# A nanobody against a bacterial 2'-5' RNA ligase

## The target and its site

The target was a bacterial protein annotated as a 2'-5' RNA ligase, possibly shown here as only one domain.

Target sequence: MEFAQTEKIEQMAQQIIERAQLLQQQKMQQQTQDRPVIVAIDGRCASGKTTLCSFIEQKTGYTVLHLDHFFLQPHQRTPQRLAQPGGNVDYERFWQQVMVPLRQGVSFSYRPYDCSVQQLTDAVEVLPTSIIFVEGSYSCHPALWEGYDLHIFLTVQPTEQLRRIAIRNGQQGLKVFRERWIPLEERYFSAFSVQQRCELCFATD

The binder was a nanobody, a single antibody domain that reaches its target mainly through three loops.

Starting nanobody: QVQLVESGGGLVQAGGSLRLSCAASGSLFSGFITGWYRQAPGKQRELVAAITISGNTLYADSVKGRFTLSRDNAKNTVYLQMNSLKPEDTAVYYCNVAAQRPYWGQGTQVTVSS

In silico complex, binder last:
């Protein structure tokens, strides 16, 4: 069981890394590589996005950024905003503070939002590598889509998703995900056909 | 720090063969696309051949069937076997690895006389 799961993560990582490196090579061959290749890894919660990206980072040294640093701050959570598919993400701040400098190929800093303390935390510095991964549900929001060179979707079947959440977050956490966070994600995925538009899709179960 | 060392260039008659080698420090080649580019005087650098991390090879149309790229992960070395050489293959050949940033060797001259 452990070795089969590890082998599957390694196989997916190899395919993703290879696809991103081919894009980088194409840009080098066309002499248009003036910024990093930027890859989005979107998908369902508990599909294994963080685990996959940690493996990619460990294996390659490529920069990995996390979209969950960009959930709305409390003062931004108006009823109108929260009613929008994907509206719980501050994609405006992500675009300005992260996507713009990534697309310029320059180092930058930003302050992560931390849901556990409901505030921005100390600034982190980012030194972009030639290939960058942005991981997190909502990464492929239409407001961000054009910033990426490659769009990847990770999924898991509903029963396995719930099982993983119960193990990770306990039964009280499972109730919140089942009643609130999963439905919000599914509204976003449906509203923008996110899985269908991504160039690559992987199931992790 | 990554260092790429090319070897095997030289002067050869048309129709002849050469084998280029590129050795790198560490286990760099198994994790990243590796390949060969070439640049003739007054021309832009162009891809000759590349090998992916899964081992698939890509070739420029101008060299297909004549050049063969291979990789020895144990020796951290890639090889470019060049057969049926033509004068238009004359160029400086560069080894390349697309890691966190692109790394290039210093180049090795290949000259094919008619």
């Amino acid at each position: 069981m452990e070795f089969a799961q590890t082998e599957k993560i390694e196989q997916m990582a190899q395919q993703i890394i290879e696809r991103a490196q081919l894009l980088q090579q194409q840009k080098m061959q066309q002499q248009t590589q003036d910024r990093p290749v930027i890859v989005a890894i979107d998908g369902r919660c508990a599909s294994g996005k963080t685990t996959l990206c940690s493996f990619i980072e460990q294996k390659t040294g490529y920069t990995v950024l996390h979209l969950d640093h960009f959930f709305l701050q409390p003062h931004q959570r108006t009823p109108q905003r929260l009613a929008q598919p994907g509206g719980n993400v501050d994609y405006e701040r992500f675009w300005q503070q992260v996507m713009v400098p990534l697309r310029q190929g320059v180092s930058f800093s930003y302050r992560p939002y931390d849901c556990s303390v409901q505030q921005l935390t100390d600034a982190v510095e980012v030194l972009p590598t030639s290939i960058i991964f942005v991981e997190g549900s909502y990464s492929c929001h239409p407001a961000l889509w054009e910033g990426y060179d490659l769009h990847i979707f990770l999924t898991v079947q509903p029963t396995e998703q719930l099982r993983r959440i119960a193990i990770r977050n306990g039964q009280q956490g499972l109730k919140v995900f089942r009643e609130r966070w999963i439905p919000l994600e599914e509204r976003y995925f449906s509203a923008f056909s996110v899985q269908q538009r991504c160039e690559l899709c992987f199931a992790t179960d | 720090q990554v260092q790429l060392v090319e070897s095997g260039g030289g002067l050869v008659q048309a129709g002849g063969s050469l084998r280029l080698s590129c050795a790198a420090s560490g286990s760099l080649f198994s994790g990243f696309i590796t390949g060969w580019y070439r640049q003739a005087p007054g021309k832009q650098r162009e891809l000759v051949a590349a090998i992916t991390i899964s081992g698939n090879t890509l070739y420029a149309d101008s060299v297909k069937g004549r050049f063969t790229l291979s990789r020895d992960n144990a020796k951290n070395t890639v090889y470019l076997q060049m057969n049926s050489l033509k004068p238009e293959d004359t160029a400086v050949y560069y080894c390349n690895v697309a890691a966190q940033r692109p790394y290039w060797g210093q180049g090795t001259q290949v000259t094919v006389s008619s």

Residues in both chains were counted sequentially. The structures and the outcomes alike came from a prediction model, not from measurement, and real binding may differ.

The site was a glutamine-rich helical stretch, roughly Gln14 to Gln29, flanked by target loops around Thr60 and Ser130. In the starting model, the binder's first loop met target Gln21, Leu22, Thr60 and Tyr62. Its second loop met Glu18, and its third reached Met28 and Ser130. This starting nanobody was the first reference.

## Three loops around a helix

The first design carried Phe32Leu + Ser54Leu + Pro102Arg. Phe32 had packed against the target's Gln21, Thr60 and Tyr62, Ser54 had hydrogen-bonded to Glu18, and Pro102 had rested on Met28. The combination was predicted to make a much looser binder than the reference, which stayed in place. The model found no dependable placement for the new side chains. Leucine cannot replace serine's hydrogen bond to Glu18, which may have contributed, but the three effects could not be separated.

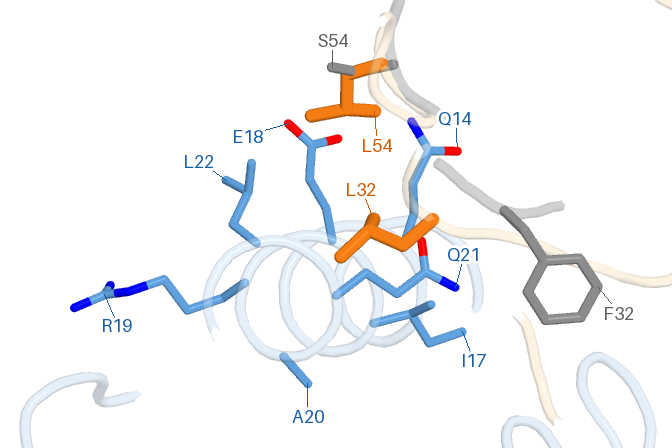
Phe32Leu and Ser54Leu near target residues Gln14, Glu18 and Gln21, with the old side chain in gray, the new one in orange and the target in blue; the variant is laid onto the earlier design's pose. Here and below, any dashes link polar atoms that lie close in one sampled model; the description keeps to bonds found in a majority of the models.

Next came Phe32His + Ile33Arg + Gln100Asn. Ile33 had packed on target Gln21 and Leu22, while Gln100 had held the target's Thr60 backbone and packed on Gly61 and Thr129. With these substitutions, the interaction between binder and target was expected to weaken greatly, so the reference was kept. No new contacts could be read with confidence. Arg33 would have put a charge where a nonpolar side chain had met Leu22, a plausible but unisolated cause.

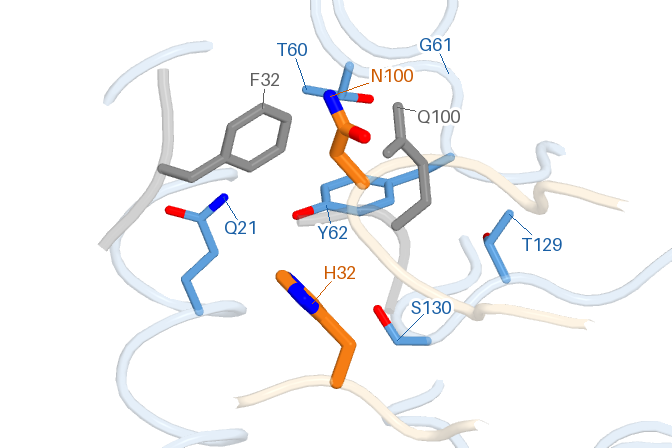
Phe32His and Gln100Asn near target residues Thr60, Tyr62, Thr129 and Ser130.

Ile33Gln + Asn56Tyr returned to the first loop and added a second-loop change. Ile33 had the contacts just described, and Asn56 only grazed the target's Glu18. Put simply, the pair was predicted to make the binder stick to the target far less tightly, and it was set aside. The modelled pose was too uncertain to show what replaced the old contacts. Gln33 is more polar than isoleucine, perhaps a poor exchange beside Leu22.

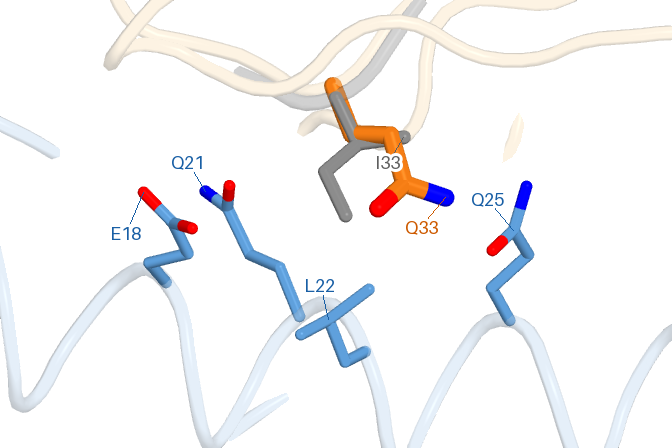
Ile33Gln near target residues Glu18, Gln21, Leu22 and Gln25, with the variant laid onto the earlier design's pose.

Another design combined Ser54Gly + Leu58Phe + Pro102Lys. Ser54 had bonded to target Glu18, Leu58 had sat at the margin of Leu22 and Gln25, and Pro102 had packed on Met28. Computationally, this binder bound very unfavorably compared with the reference, which did not change. Its contacts could not be resolved. Glycine has no side chain to offer Glu18, which may have been part of the loss.

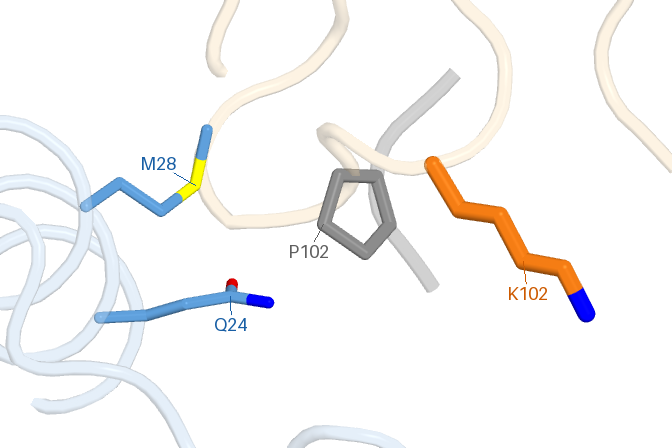
Pro102Lys near target residues Gln24 and Met28, with the variant laid onto the earlier design's pose.

## Small and polar positions in the loops

Ala98Val was tested alone. Ala98, in the third loop, had made only marginal contact with the target's Gln21, Gln24 and Tyr62. Owing to this substitution, the complex was predicted to weaken, though less drastically than in the designs before it, and alanine was retained. Valine's position was not reliably modelled, and the contacts did not explain the result.

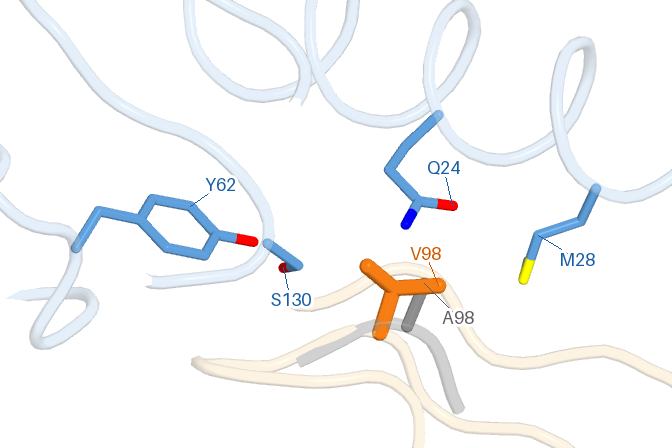
Ala98Val near target residues Gln24, Met28, Tyr62 and Ser130.

Thr52Lys + Leu58His + Pro102Trp followed. Thr52 had hydrogen-bonded to target Glu18 and packed on it; Leu58 and Pro102 had the contacts already described. The trio likely made a much looser binder than the reference, and none of it was carried forward. No trustworthy new contacts emerged. Lysine's positive charge might have been expected to suit Glu18, so charge at that position did not explain the loss.

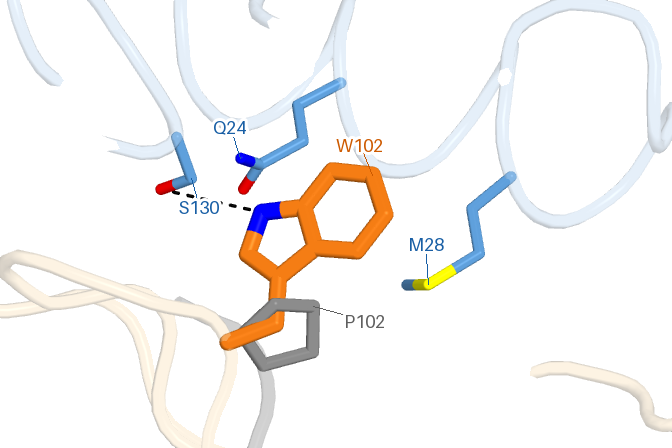
Pro102Trp near target residues Gln24, Met28 and Ser130.

Then came Ile33Val + Ser54Asp + Gln100Met, replacing the side chains that had met target Leu22, Glu18 and the Thr60 backbone, respectively. The predicted interaction weakened greatly once all three were present, and the reference stood. Again the model gave no settled interface. Asp54 would have placed a negative charge near the negative Glu18, a possible source of repulsion, though its share was unknown.

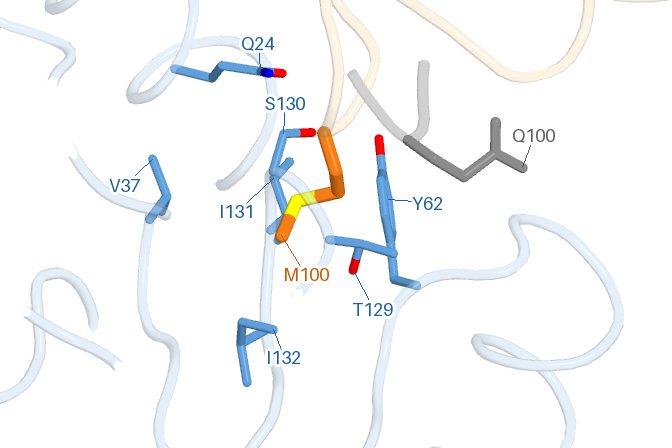
Gln100Met near target residues Tyr62, Thr129, Ser130 and Ile131, with the variant laid onto the earlier design's pose.

## The first loop against the helix

Ile33Leu was a single substitution. The old isoleucine had packed on the target's Gln21 and Leu22, and its backbone had hydrogen-bonded to Gln21. Put simply, the change was predicted to make the binder stick to the target much more tightly, and this design became the reference. Leu33 kept all those contacts and also packed on Gln25, while Leu47 lost its packing on Gln29. Leucine, equally nonpolar but differently shaped, may simply have fitted better; the contact changes were small for so large an effect.

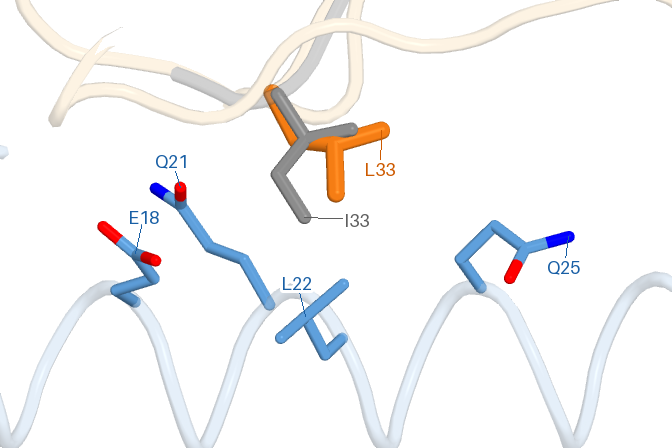
Ile33Leu near target residues Glu18, Gln21, Leu22 and Gln25.

With Leu33 in place, Phe29Pro was tried. Phe29, also in the first loop, had made no steady contact with the target. Computationally, the binder carrying proline bound very unfavorably compared with the reference, so Phe29 remained. Its modelled placement was unreliable, and since the old side chain had touched nothing consistently, the contacts could not account for the loss.

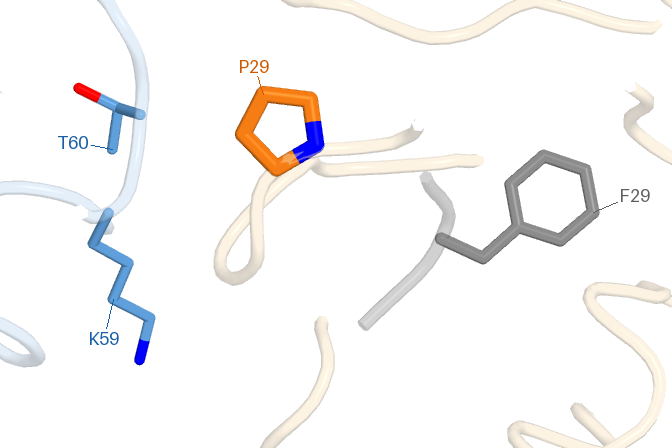
Phe29Pro near target residues Lys59 and Thr60, with the variant laid onto the earlier design's pose.

## The second and third loops revisited

Ser54His + Pro102Ile changed one residue facing target Glu18 and another packed on Met28. Owing to the pair, the complex was expected to weaken greatly, and both original residues were kept. No firm replacement contacts were seen. Histidine is much bulkier than serine, which may have mattered beside Glu18, but Pro102Ile could equally have been responsible.

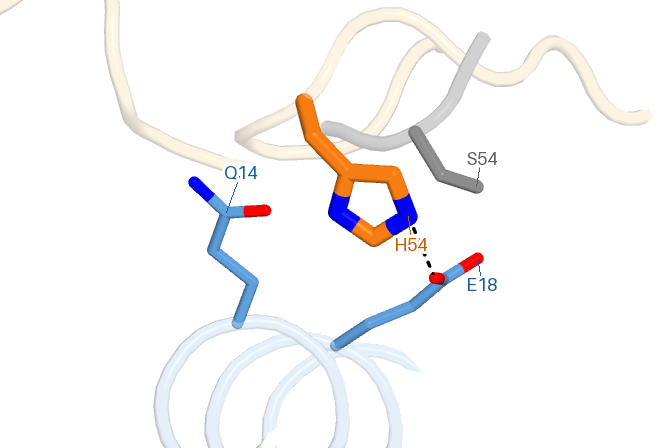
Ser54His near target residues Gln14 and Glu18.

Gly31Asn + Ala98Val + Pro102Leu came next. The backbones of Gly31 and Ala98 had hydrogen-bonded to target Gln21 and Tyr62, and Pro102 had packed on Met28. Together these substitutions likely made a tighter binder than the reference, and all three were carried forward. Asn31 added a side-chain hydrogen bond to the Lys59 backbone, Val98 packed on Gln21 and Gln24, and Leu102 reached Gln24, Met28 and Ser130. The added nonpolar surface probably helped, although no single change could be credited.

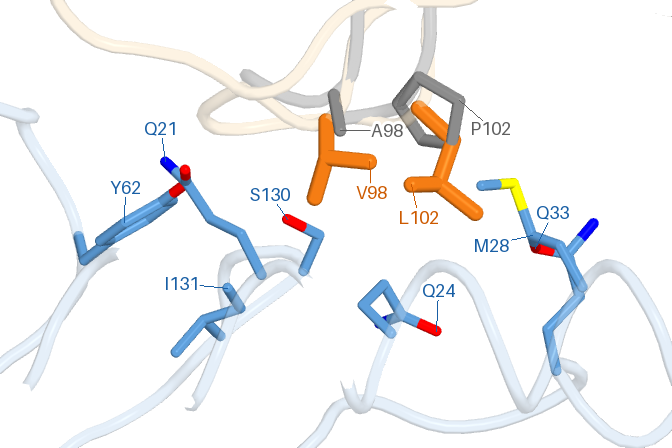
Ala98Val and Pro102Leu near target residues Gln21, Gln24, Met28, Tyr62 and Ser130.

## Residue 32 beside the target's loops

Phe32Leu now stood alone. In the updated reference, Phe32 had packed on the target's Thr60 and Tyr62. After the substitution, the predicted interaction weakened greatly, and phenylalanine stayed. Leu32 merely brushed Gln21. Tyr37 gained contact with Gln25, but Asn31 lost its bond to the Lys59 backbone. The missing aromatic ring was the likeliest cause.

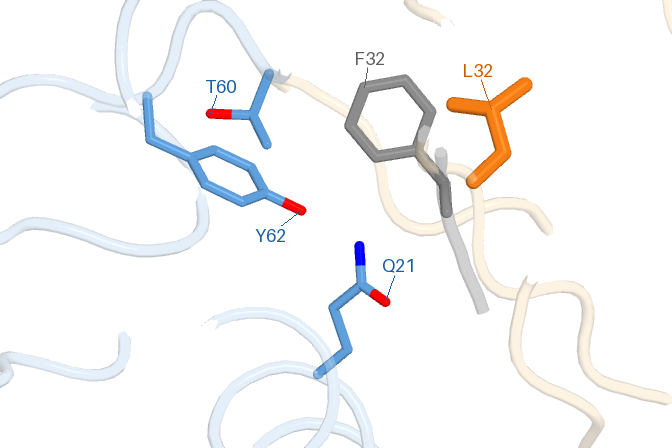
Phe32Leu near target residues Gln21, Thr60 and Tyr62.

Phe32Arg replaced the same ring with a long, charged side chain. Put simply, it was predicted to make the binder stick to the target far less tightly, and the reference was unchanged. Arginine's contacts could not be placed with confidence. Like leucine, it lacked the aromatic ring that had packed on target Thr60 and Tyr62, which was probably the problem.

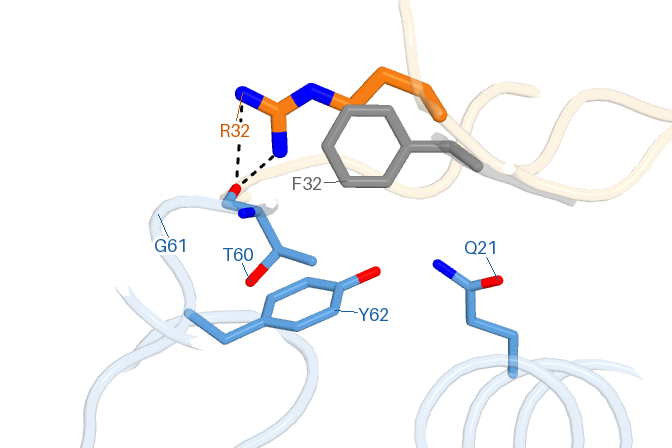
Phe32Arg near target residues Gln21, Thr60, Gly61 and Tyr62.

## The start of the helix and the third loop

Ile53Thr + Asn56Gly altered the second loop. Ile53 had packed on the target's Gln14, Ile17 and Glu18, and Asn56 had lain at the edge of Glu18. Computationally, this design bound very unfavorably compared with the reference, and neither substitution was adopted. Thr53 hydrogen-bonded to Gln14 but lost the packing on Ile17, while Gly56 touched nothing steadily. Threonine's smaller nonpolar surface may have been part of the reason.

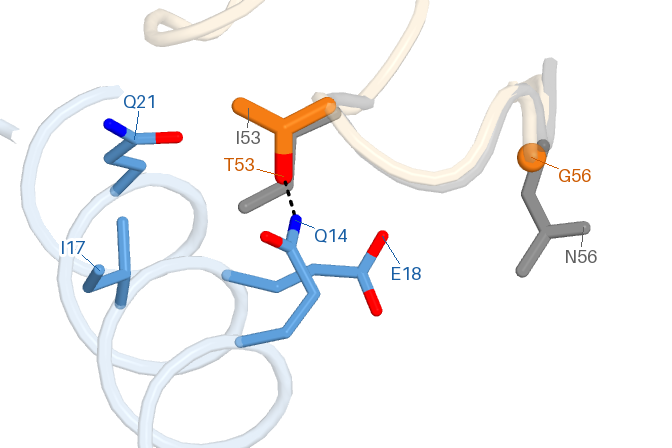
Ile53Thr and Asn56Gly near target residues Gln14, Ile17, Glu18 and Gln21.

Ile53Gln + Val98Ser + Ala99Leu also removed Ile53, along with Val98, which had packed on target Gln21 and Gln24, and Ala99, whose backbone had bonded to Ser130. Despite the changes, the complex was predicted to stay about as strong as before, and the reference was retained. Gln53 only skimmed Glu18, and Phe32 lost its packing on Thr60 and Tyr62. Yet Ser98 hydrogen-bonded to Gln24, and Phe29 packed on Lys59, Thr60 and Gly61. These gains may have offset the losses.

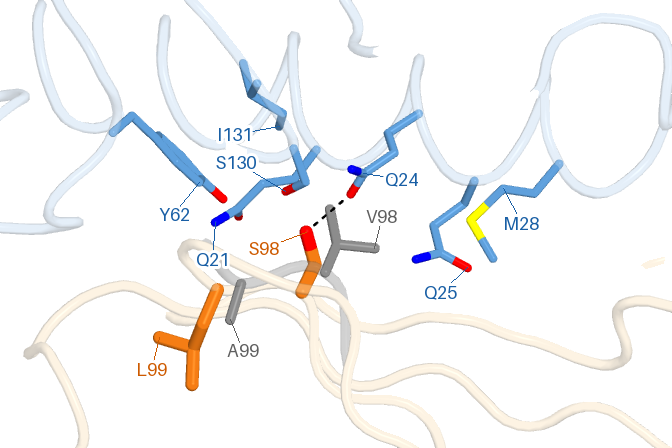
Val98Ser and Ala99Leu near target residues Gln21, Gln24, Tyr62 and Ser130.

## Loop edges and the serine beside Glu18

Phe32Tyr + Arg101Phe paired the first loop with the third. Phe32 had packed on target Thr60 and Tyr62, and Arg101 had barely met Ser130. The pair likely made a tighter binder than the reference, and both substitutions were kept. Tyr32 preserved the aromatic packing and its side chain hydrogen-bonded to the Thr60 backbone; Phe101 packed on Leu127. Tyrosine's added polar group and phenylalanine's nonpolar match with Leu127 were both plausible contributors, but they were not separated.

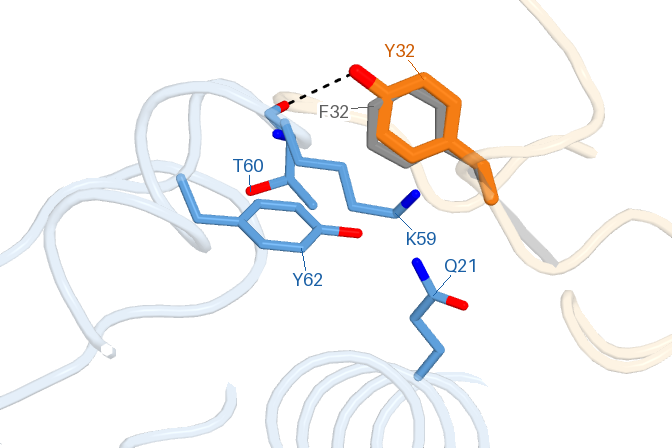
Phe32Tyr near target residues Lys59, Thr60 and Tyr62.

Ser54Thr was tested alone. Ser54 had hydrogen-bonded to target Glu18 through both its backbone and its side chain. The interaction was predicted to persist essentially unaltered, and serine was left in the reference. Thr54 kept the side-chain bond and packed on Gln14 and Glu18, but the backbone bond disappeared. Both residues carry a hydroxyl group, which probably explains the similarity.

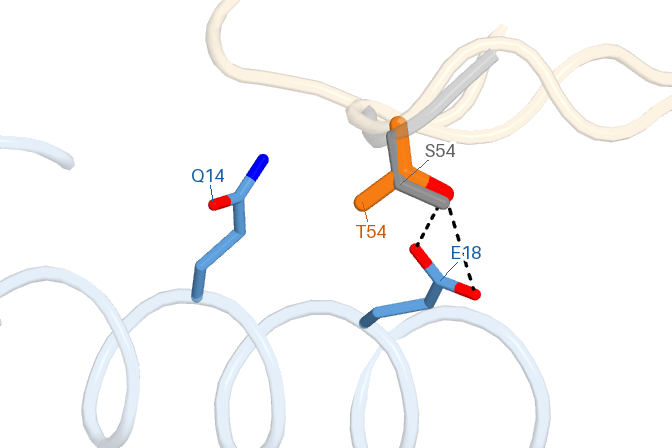
Ser54Thr near target residues Gln14 and Glu18.

## The assembled interface

The best design overall was the one that had gained Phe32Tyr + Arg101Phe, on top of Ile33Leu and Gly31Asn + Ala98Val + Pro102Leu. It was predicted to bind far better than the starting nanobody.

Best design: QVQLVESGGGLVQAGGSLRLSCAASGSLFSNYLTGWYRQAPGKQRELVAAITISGNTLYADSVKGRFTLSRDNAKNTVYLQMNSLKPEDTAVYYCNVVAQFLYWGQGTQVTVSS

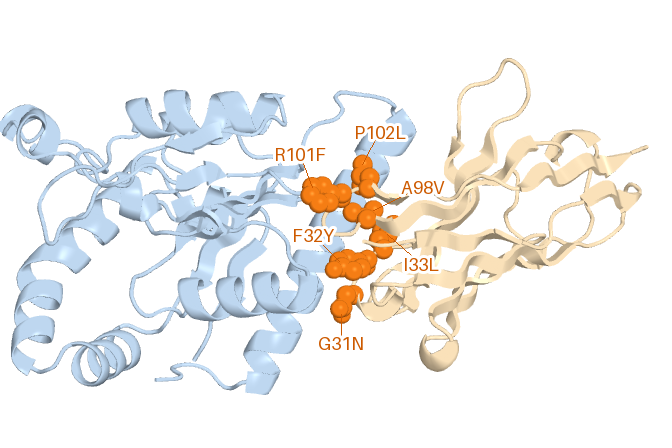
The whole final complex, with the target in pale blue, the binder in pale orange and the side chains that differ from the start shown as orange spheres.

## What this target wants from a binder

The predictions favored a nonpolar side chain at binder position 33, packed on target Gln21, Leu22 and Gln25. Leucine was clearly preferred to isoleucine; arginine, glutamine and valine appeared only in losing combinations.

Position 32 favored an aromatic ring against Thr60 and Tyr62. Leucine and arginine each failed alone in the model, while tyrosine succeeded alongside Arg101Phe.

Near Glu18, position 54 favored a small side chain with a hydroxyl group, either serine or threonine. Leucine, glycine, aspartate and histidine are best avoided there, though each was tested only with other changes. Thr52 also bonded to Glu18 and is worth keeping. Ile53 packed well, but its importance remained uncertain, because one combination without it held steady.

In the third loop, the best model used Val98 and Leu102 against the helix and Phe101 against Leu127. That support is tentative: Ala98Val looked harmful alone in the starting design, and Leu102 was never isolated. Arginine, lysine, tryptophan and isoleucine at position 102 appeared only in losing combinations. Gln100 is a sensible residue to preserve near Thr129 and Ser130.

Overall, the predictions favored nonpolar packing along the helix, an aromatic ring beside Tyr62 and compact hydroxyl groups facing Glu18.